The binder covered a surface of a phosphotyrosine protein phosphatase I domain-containing protein from an Actinomycetes bacterium. This surface combined a glutamate-rich helix, the loops flanking it, and a separate stretch of loop and helix with exposed backbone and a leucine side chain. Every structure and every effect on binding described here was predicted by computation, and none was measured.

Target sequence: MKKVLFVCVGNAGRSQMAQAFYERRGGEARSAGSRPETEVHQAVGEAMEEIGVDIWNRRPKRLEQADVEWADVVVRMRCGDVCPVISGKEYLDWNLTDPAGLCLEEVRELRAVIEQKVAAL

Starting binder, a helical miniprotein of 88 residues: SEEEERAVRRHVRRFRELSEALEEVLGLPDPRGEGRELYERTLRNMRDLRLYVERWRGRFPEGSPYRREFERLREEVERLIERLRRAQ

Predicted starting complex, target first:
């Protein structure tokens, strides 16, 4: 399976969920943020726990050049212009809503979208 | 443990955020338009926090200091919801 790097702004929602879904399928993944938060969003952690996935111990981290170099595929989730672009590497762009401030029901909807997109990788 | 302390602090932080959101709602003169949307979003978020607090409370045995923290938070969240509903 290809090595995938998932990148969003905070690394506290979208990219954490995506990493967890890819790992559940036996894939090798990392995630990072262009402006990382201190911890996973409450609603995101709760939504993932509902489907048996524990991400509470995940720590948001800053995107580094080494992560981009490591990946076969880089998936960008509105991370802005700070994501380095390496010639010849595969980049995908997913236009996904930032879960910050969303209620649990809205996060559940985002979770389902991310699961389906990860399944197609 | 450190994970359990982080969980308590995460819920307390969320409670403070929703307390601030309540004050923002109370400062709005308009029960319609943008004011109604903020009110309803704030209420949904408070109900979600009530659910989270109950789930986390249930993870700890009776007598646990963490269970007592979540029991206290449950009472505080119920009061916050009541204050918001009275603002309607």

The binder's first helix faced target Glu39, Gln42, Trp56 and Asn57. Its second helix ran from target Cys103 and Leu104 across to Glu46, Glu49 and Glu50. Each trial altered the parent sequence, meaning the best design so far, and only edits that improved on it were carried forward.

## Trial 1: Asn45Trp

Asn45Trp made the design a much poorer predicted binder. Asn45, on the binder's second helix, had only grazed target Gly101, Leu102 and Cys103, and the tryptophan variant had no reliable pose. An indole may have been too bulky to fit beside this loop.

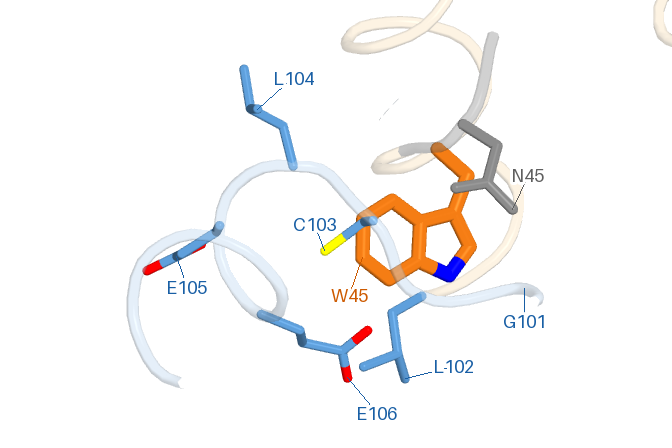
Asn45Trp is laid onto the parent's pose near target Gly101 to Glu106, with the old side chain gray, the new one orange and target residues blue. These views use one predicted model apiece and draw its polar contacts as dashes; a bond that most other predictions lack is treated as absent in the text.

## Trial 2: Arg41Glu and Leu51Pro

With Arg41Glu and Leu51Pro, computed binding went down sharply. Both second-helix residues had made marginal contact, Arg41 with target Gly101 and Leu51 with target Leu104, yet the variant could not be placed with confidence. Proline tends to disrupt a helix, and glutamate added negative charge near an acidic surface, so either could have been responsible.

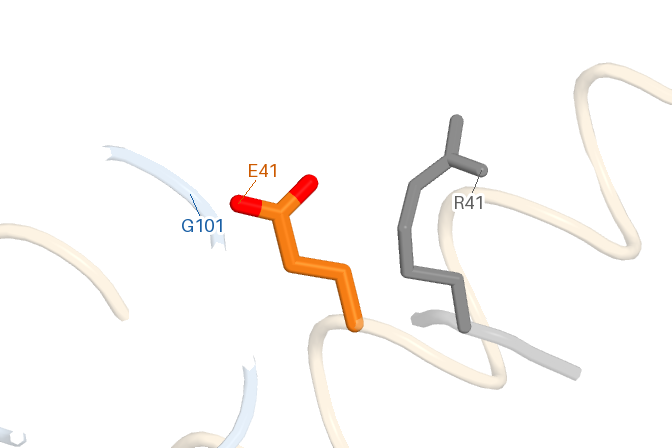
Arg41Glu is shown on the parent's pose beside target Gly101.

## Trial 3: Arg10Phe

Arg10Phe was computed to be strongly unfavorable. From the binder's first helix, Arg10 had lain against target Glu39, Gln42 and Trp56 and hydrogen-bonded to Gln42. No dependable pose emerged with phenylalanine, which suggested that this largely polar patch needed more than a hydrophobic surface.

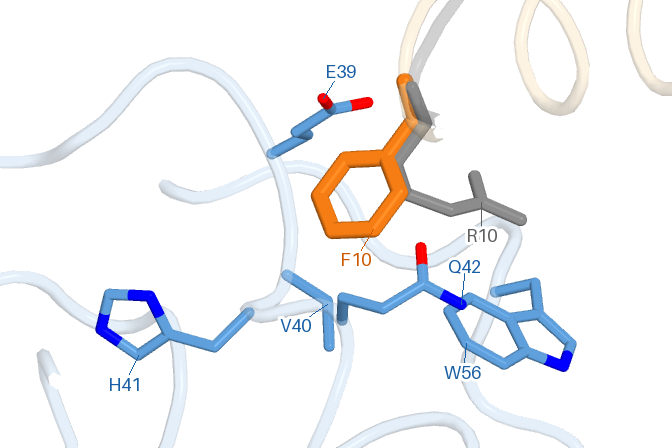
Arg10Phe is overlaid on the parent's pose with target Glu39, Gln42 and Trp56.

## Trial 4: Arg41Val and Arg44Thr

The pair Arg41Val and Arg44Thr came out far behind in the prediction. Binder Arg41 had brushed target Gly101, while Arg44 had rested against target Cys103. The replacements, which left the pose uncertain, were short, uncharged and β-branched. Lost reach, lost charge or a weaker helix could each have contributed.

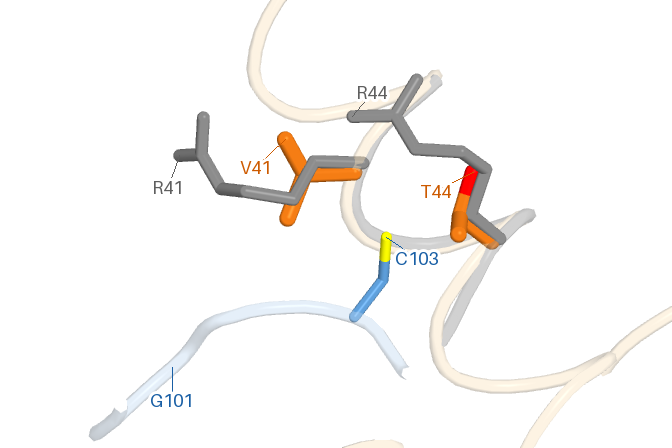
Arg41Val and Arg44Thr are placed on the parent's pose near target Gly101 and Cys103.

## Trial 5: Asn45Val

Asn45Val left computed binding about the same and was not kept. The binder adopted a different pose, in which valine had no consistent contact in place of asparagine's light touch on target Gly101 to Cys103. Because the pose changed, the tie said little about how valine suited the original site.

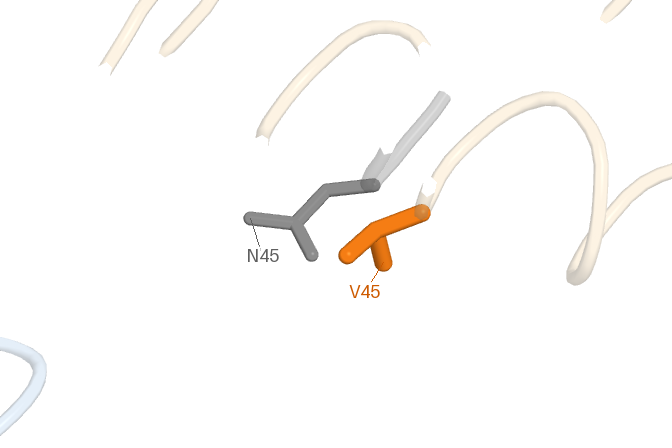
Asn45Val is shown with the old binder laid onto the new pose and no target residue close enough to draw.

## Trial 6: Arg44Glu

Computed binding fell steeply with Arg44Glu. Binder Arg44 had leaned on target Cys103, whereas the glutamate variant had no well-defined placement. Reversing the charge may have mattered more than losing that contact, since the target carried glutamates just beyond the cysteine.

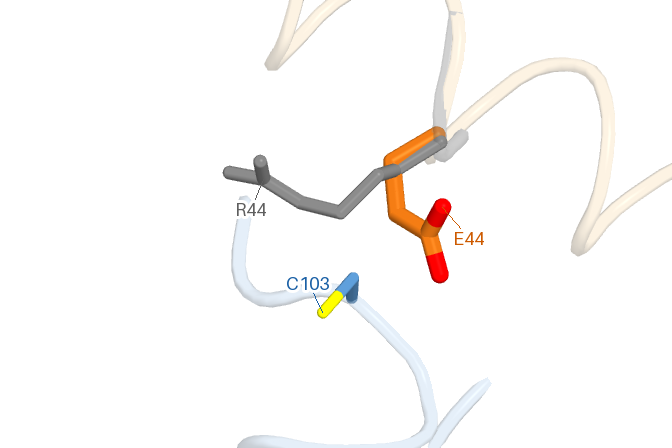
Arg44Glu is superposed on the parent's pose next to target Cys103.

## Trial 7: Arg55Phe

Arg55Phe gave a far poorer predicted binder. Arg55, on the second helix, had formed salt bridges with target Glu46 and Glu50, although it also lay near the like charge of target Arg108. Phenylalanine could offer neither bridge, and the pose became unreliable. The attraction to the glutamates apparently outweighed any repulsion from the arginine.

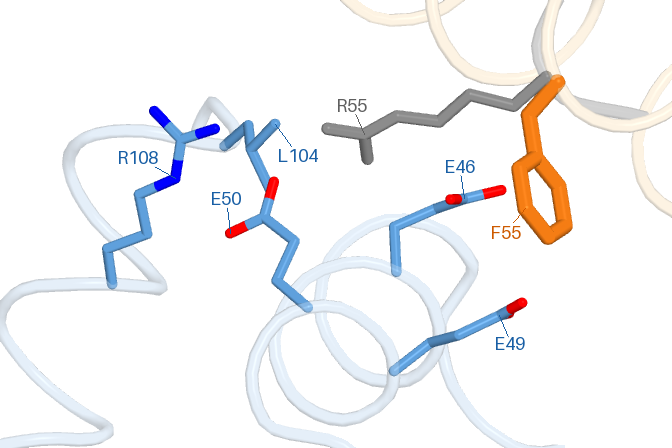
Arg55Phe is laid onto the parent's pose among target Glu46, Glu50 and Arg108.

## Trial 8: Tyr52Lys

Tyr52Lys came out well behind in the prediction. The ring of binder Tyr52 had sat in the middle of the interface against target Gln42, Glu46 and Leu104. Lysine might have paired with Glu46, but no convincing pose was found. A thin, charged chain was probably a poor substitute for a flat packing surface.

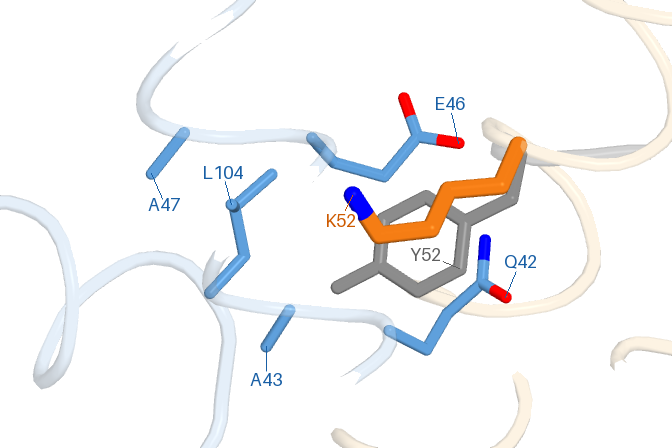
Tyr52Lys is shown on the parent's pose with target Gln42, Glu46 and Leu104.

## Trial 9: Arg6Ala and Tyr52Trp

Together, Arg6Ala and Tyr52Trp were computed to be highly unfavorable. Binder Arg6, on the first helix, had touched target Arg59 despite their like charges, and Tyr52 had filled the site by target Gln42, Glu46 and Leu104. The variant's placement was uncertain. Tryptophan may have overfilled that site, but its effect could not be separated from the loss of Arg6.

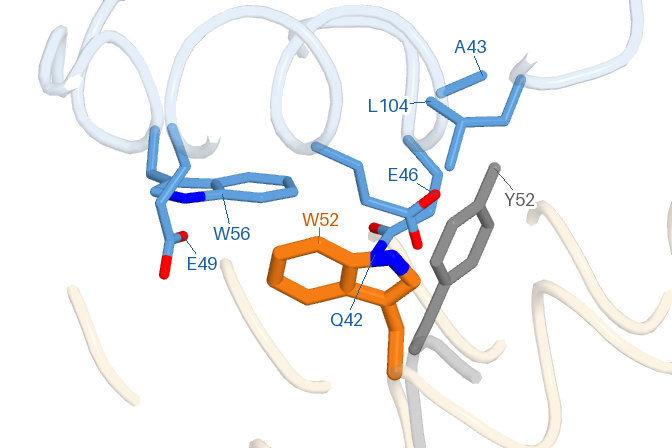
Tyr52Trp is shown with target Gln42, Glu46, Trp56 and Leu104.

## Trial 10: Arg85Glu

Arg85Glu produced a better predicted binder and entered the parent sequence. Position 85 lay on the binder's third helix, where neither arginine nor glutamate made lasting contact with the target. Elsewhere, binder Arg10 gained a salt bridge with target Glu39. The contacts did not explain how the distant edit brought this about.

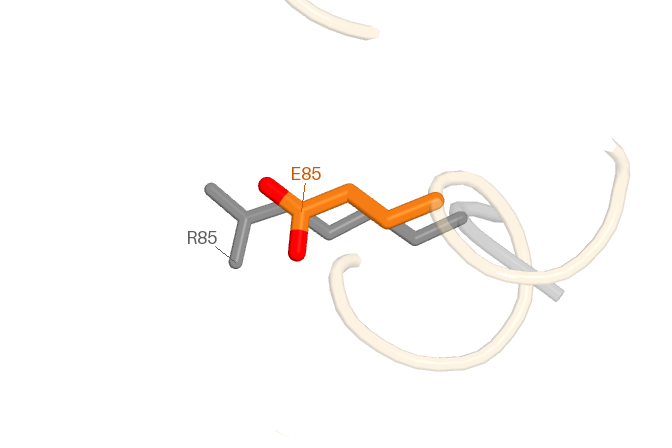
Arg85Glu is shown with no target residue near enough to draw.

## Trial 11: Glu3Arg and His11Phe

Glu3Arg combined with His11Phe sent computed binding far down. In the new parent, binder Glu3 only skimmed target Trp56 and Asn57, while His11 lay against target Gln42 and hydrogen-bonded to it. The variant lacked a trustworthy pose. Phenylalanine could not have kept the hydrogen bond, though the charge reversal may also have contributed.

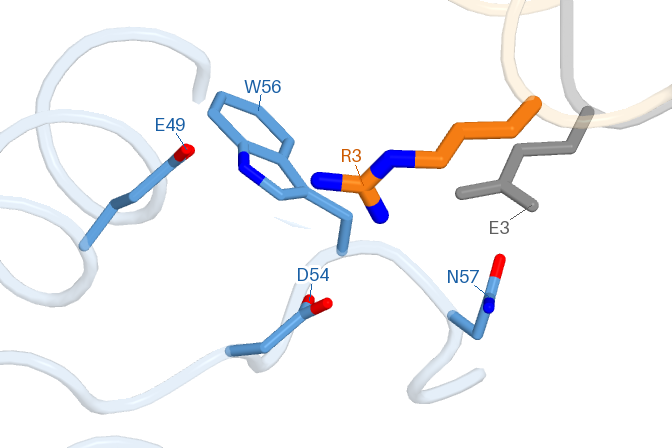
Glu3Arg is overlaid on the parent's pose near target Trp56 and Asn57.

## Trial 12: Trp56Phe

Trp56Phe was a markedly poorer predicted binder than its parent. The binder's Trp56, on the second helix, had packed against the target's own Trp56 and donated a hydrogen bond to target Glu46. Phenylalanine kept an aromatic ring but gave up both the donor and some surface, either of which might explain why no firm pose remained.

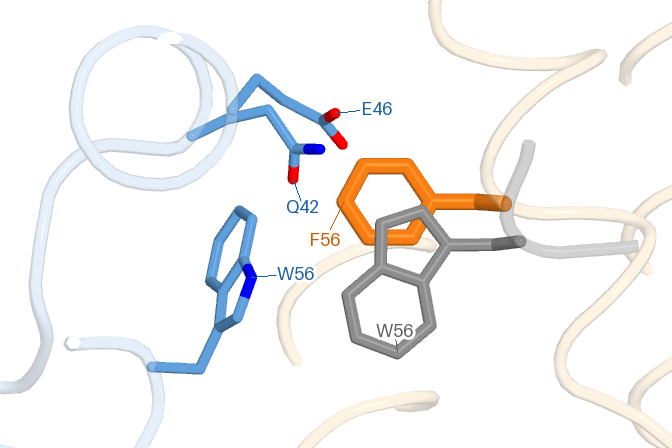
Trp56Phe is placed on the parent's pose beside target Gln42, Glu46 and Trp56.

## Trial 13: Tyr52Phe and Arg59Lys

Tyr52Phe and Arg59Lys came out ahead in the prediction, and both were carried forward. Binder Phe52 retained tyrosine's contacts with target Gln42, Glu46 and Leu104 and added Ala43. Lys59 preserved the salt bridge to target Glu49, while binder Arg44 lost its packing against target Cys103. Removing the hydroxyl may have let the ring settle more closely, but neither edit was tested alone.

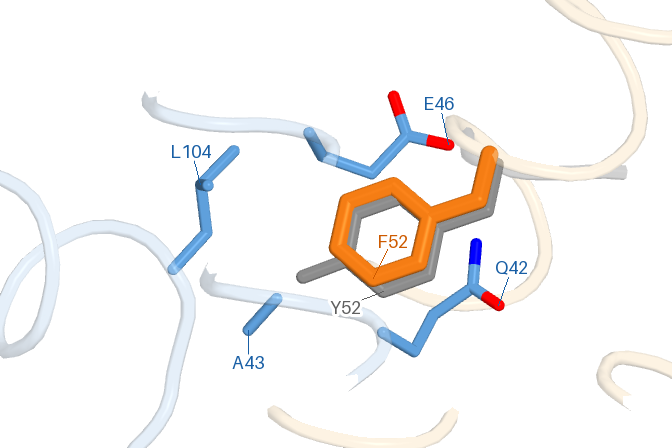
Tyr52Phe is shown with target Gln42, Ala43, Glu46 and Leu104.

## Trial 14: Trp56His

Trp56His was computed to be very unfavorable. The binder's tryptophan had still been linking target Glu46 and Trp56, and with histidine the pose was in doubt. Histidine can donate a hydrogen bond, but its ring is small. Taken with Trp56Phe, this suggested that the site called for the size and reach of a full indole.

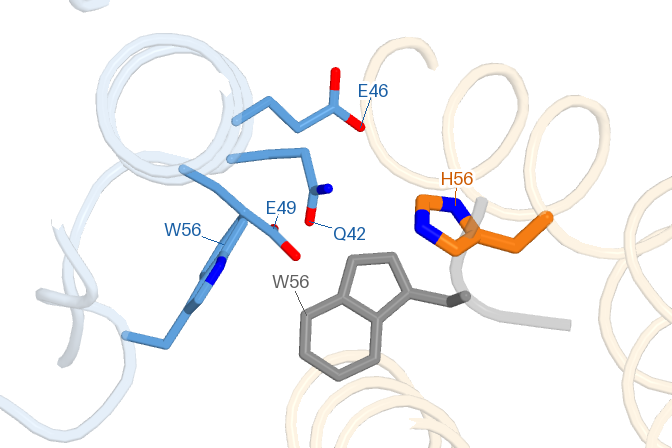
Trp56His is shown among target Gln42, Glu46, Glu49 and Trp56.

## Trial 15: Phe52Arg

With Phe52Arg, computed binding went down a long way. Binder Phe52 had nestled against target Gln42, Ala43, Glu46 and Leu104, and the arginine variant could not be positioned reliably. As with lysine earlier, a positive charge near Glu46 did not seem to compensate for losing the ring.

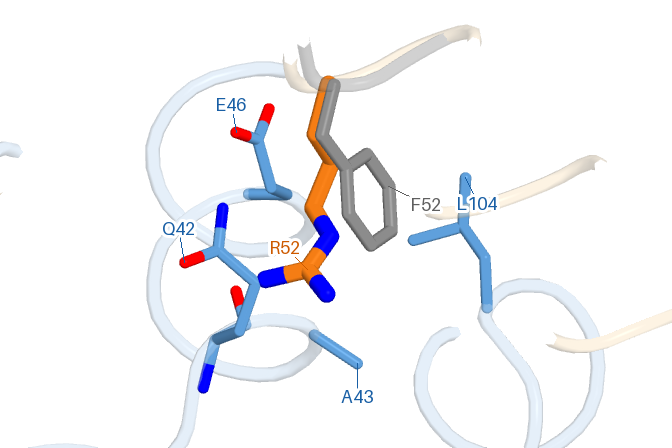
Phe52Arg is laid onto the parent's pose by target Gln42, Ala43, Glu46 and Leu104.

## Trial 16: Asn45His

Asn45His was computed to be favorable and was kept. Where asparagine had scarcely met the target loop, histidine hydrogen-bonded to the backbone of Gly101 and packed against Leu102 and Cys103. Binder Arg41 also gained a hydrogen bond to that glycine's backbone, while binder His11 lost its packing on target Gln42. Imidazole seemed to supply reach and polarity that valine lacked, without the bulk of tryptophan.

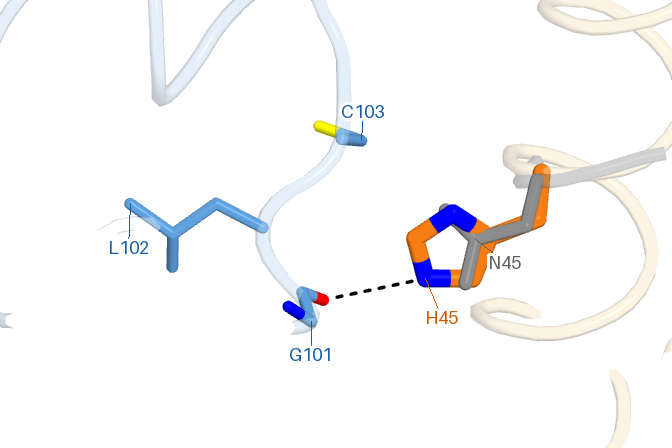
Asn45His is shown beside target Gly101, Leu102 and Cys103.

## The resulting design

The best design carried Asn45His, Tyr52Phe, Arg59Lys and Arg85Glu. It was a far better predicted binder than the starting sequence, and its interface was modelled with confidence.

Final binder: SEEEERAVRRHVRRFRELSEALEEVLGLPDPRGEGRELYERTLRHMRDLRLFVERWRGKFPEGSPYRREFERLREEVERLIERLERAQ

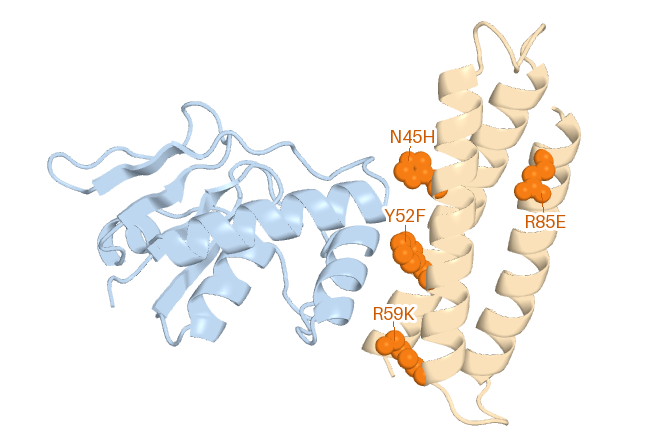
The whole final complex is shown with the target pale blue, the binder pale orange and the side chains that differ from the start as orange spheres.

At the center of the interface, the predictions favored aromatic side chains of particular sizes: phenylalanine at binder position 52, against target Ala43 and Leu104, and tryptophan at 56, serving target Glu46 and Trp56. Around them they favored positive charges facing the target's glutamates. Binder Arg10 and Arg13 paired with Glu39, Arg55 with Glu46 and Glu50, Lys59 with Glu49, and Arg41 with Glu106.

Along the target's loop, the predictions favored a compact polar ring at binder position 45. There His45 and Arg41 bonded to the backbone of target Gly101, binder Asp48 bonded to that of target Leu104, and binder Arg44 again rested on target Cys103. On the first helix, polar side chains completed the interface, with His11 bonding to target Gln42, and Glu3 and Arg6 to target Asn57.

The predictions argued against phenylalanine in place of binder Arg10 or Arg55, glutamate at 44, tryptophan at 45, a positive charge at 52 and a smaller ring at 56. Proline within the second helix and tryptophan at 52 were also suspect, though each was tried only alongside another edit.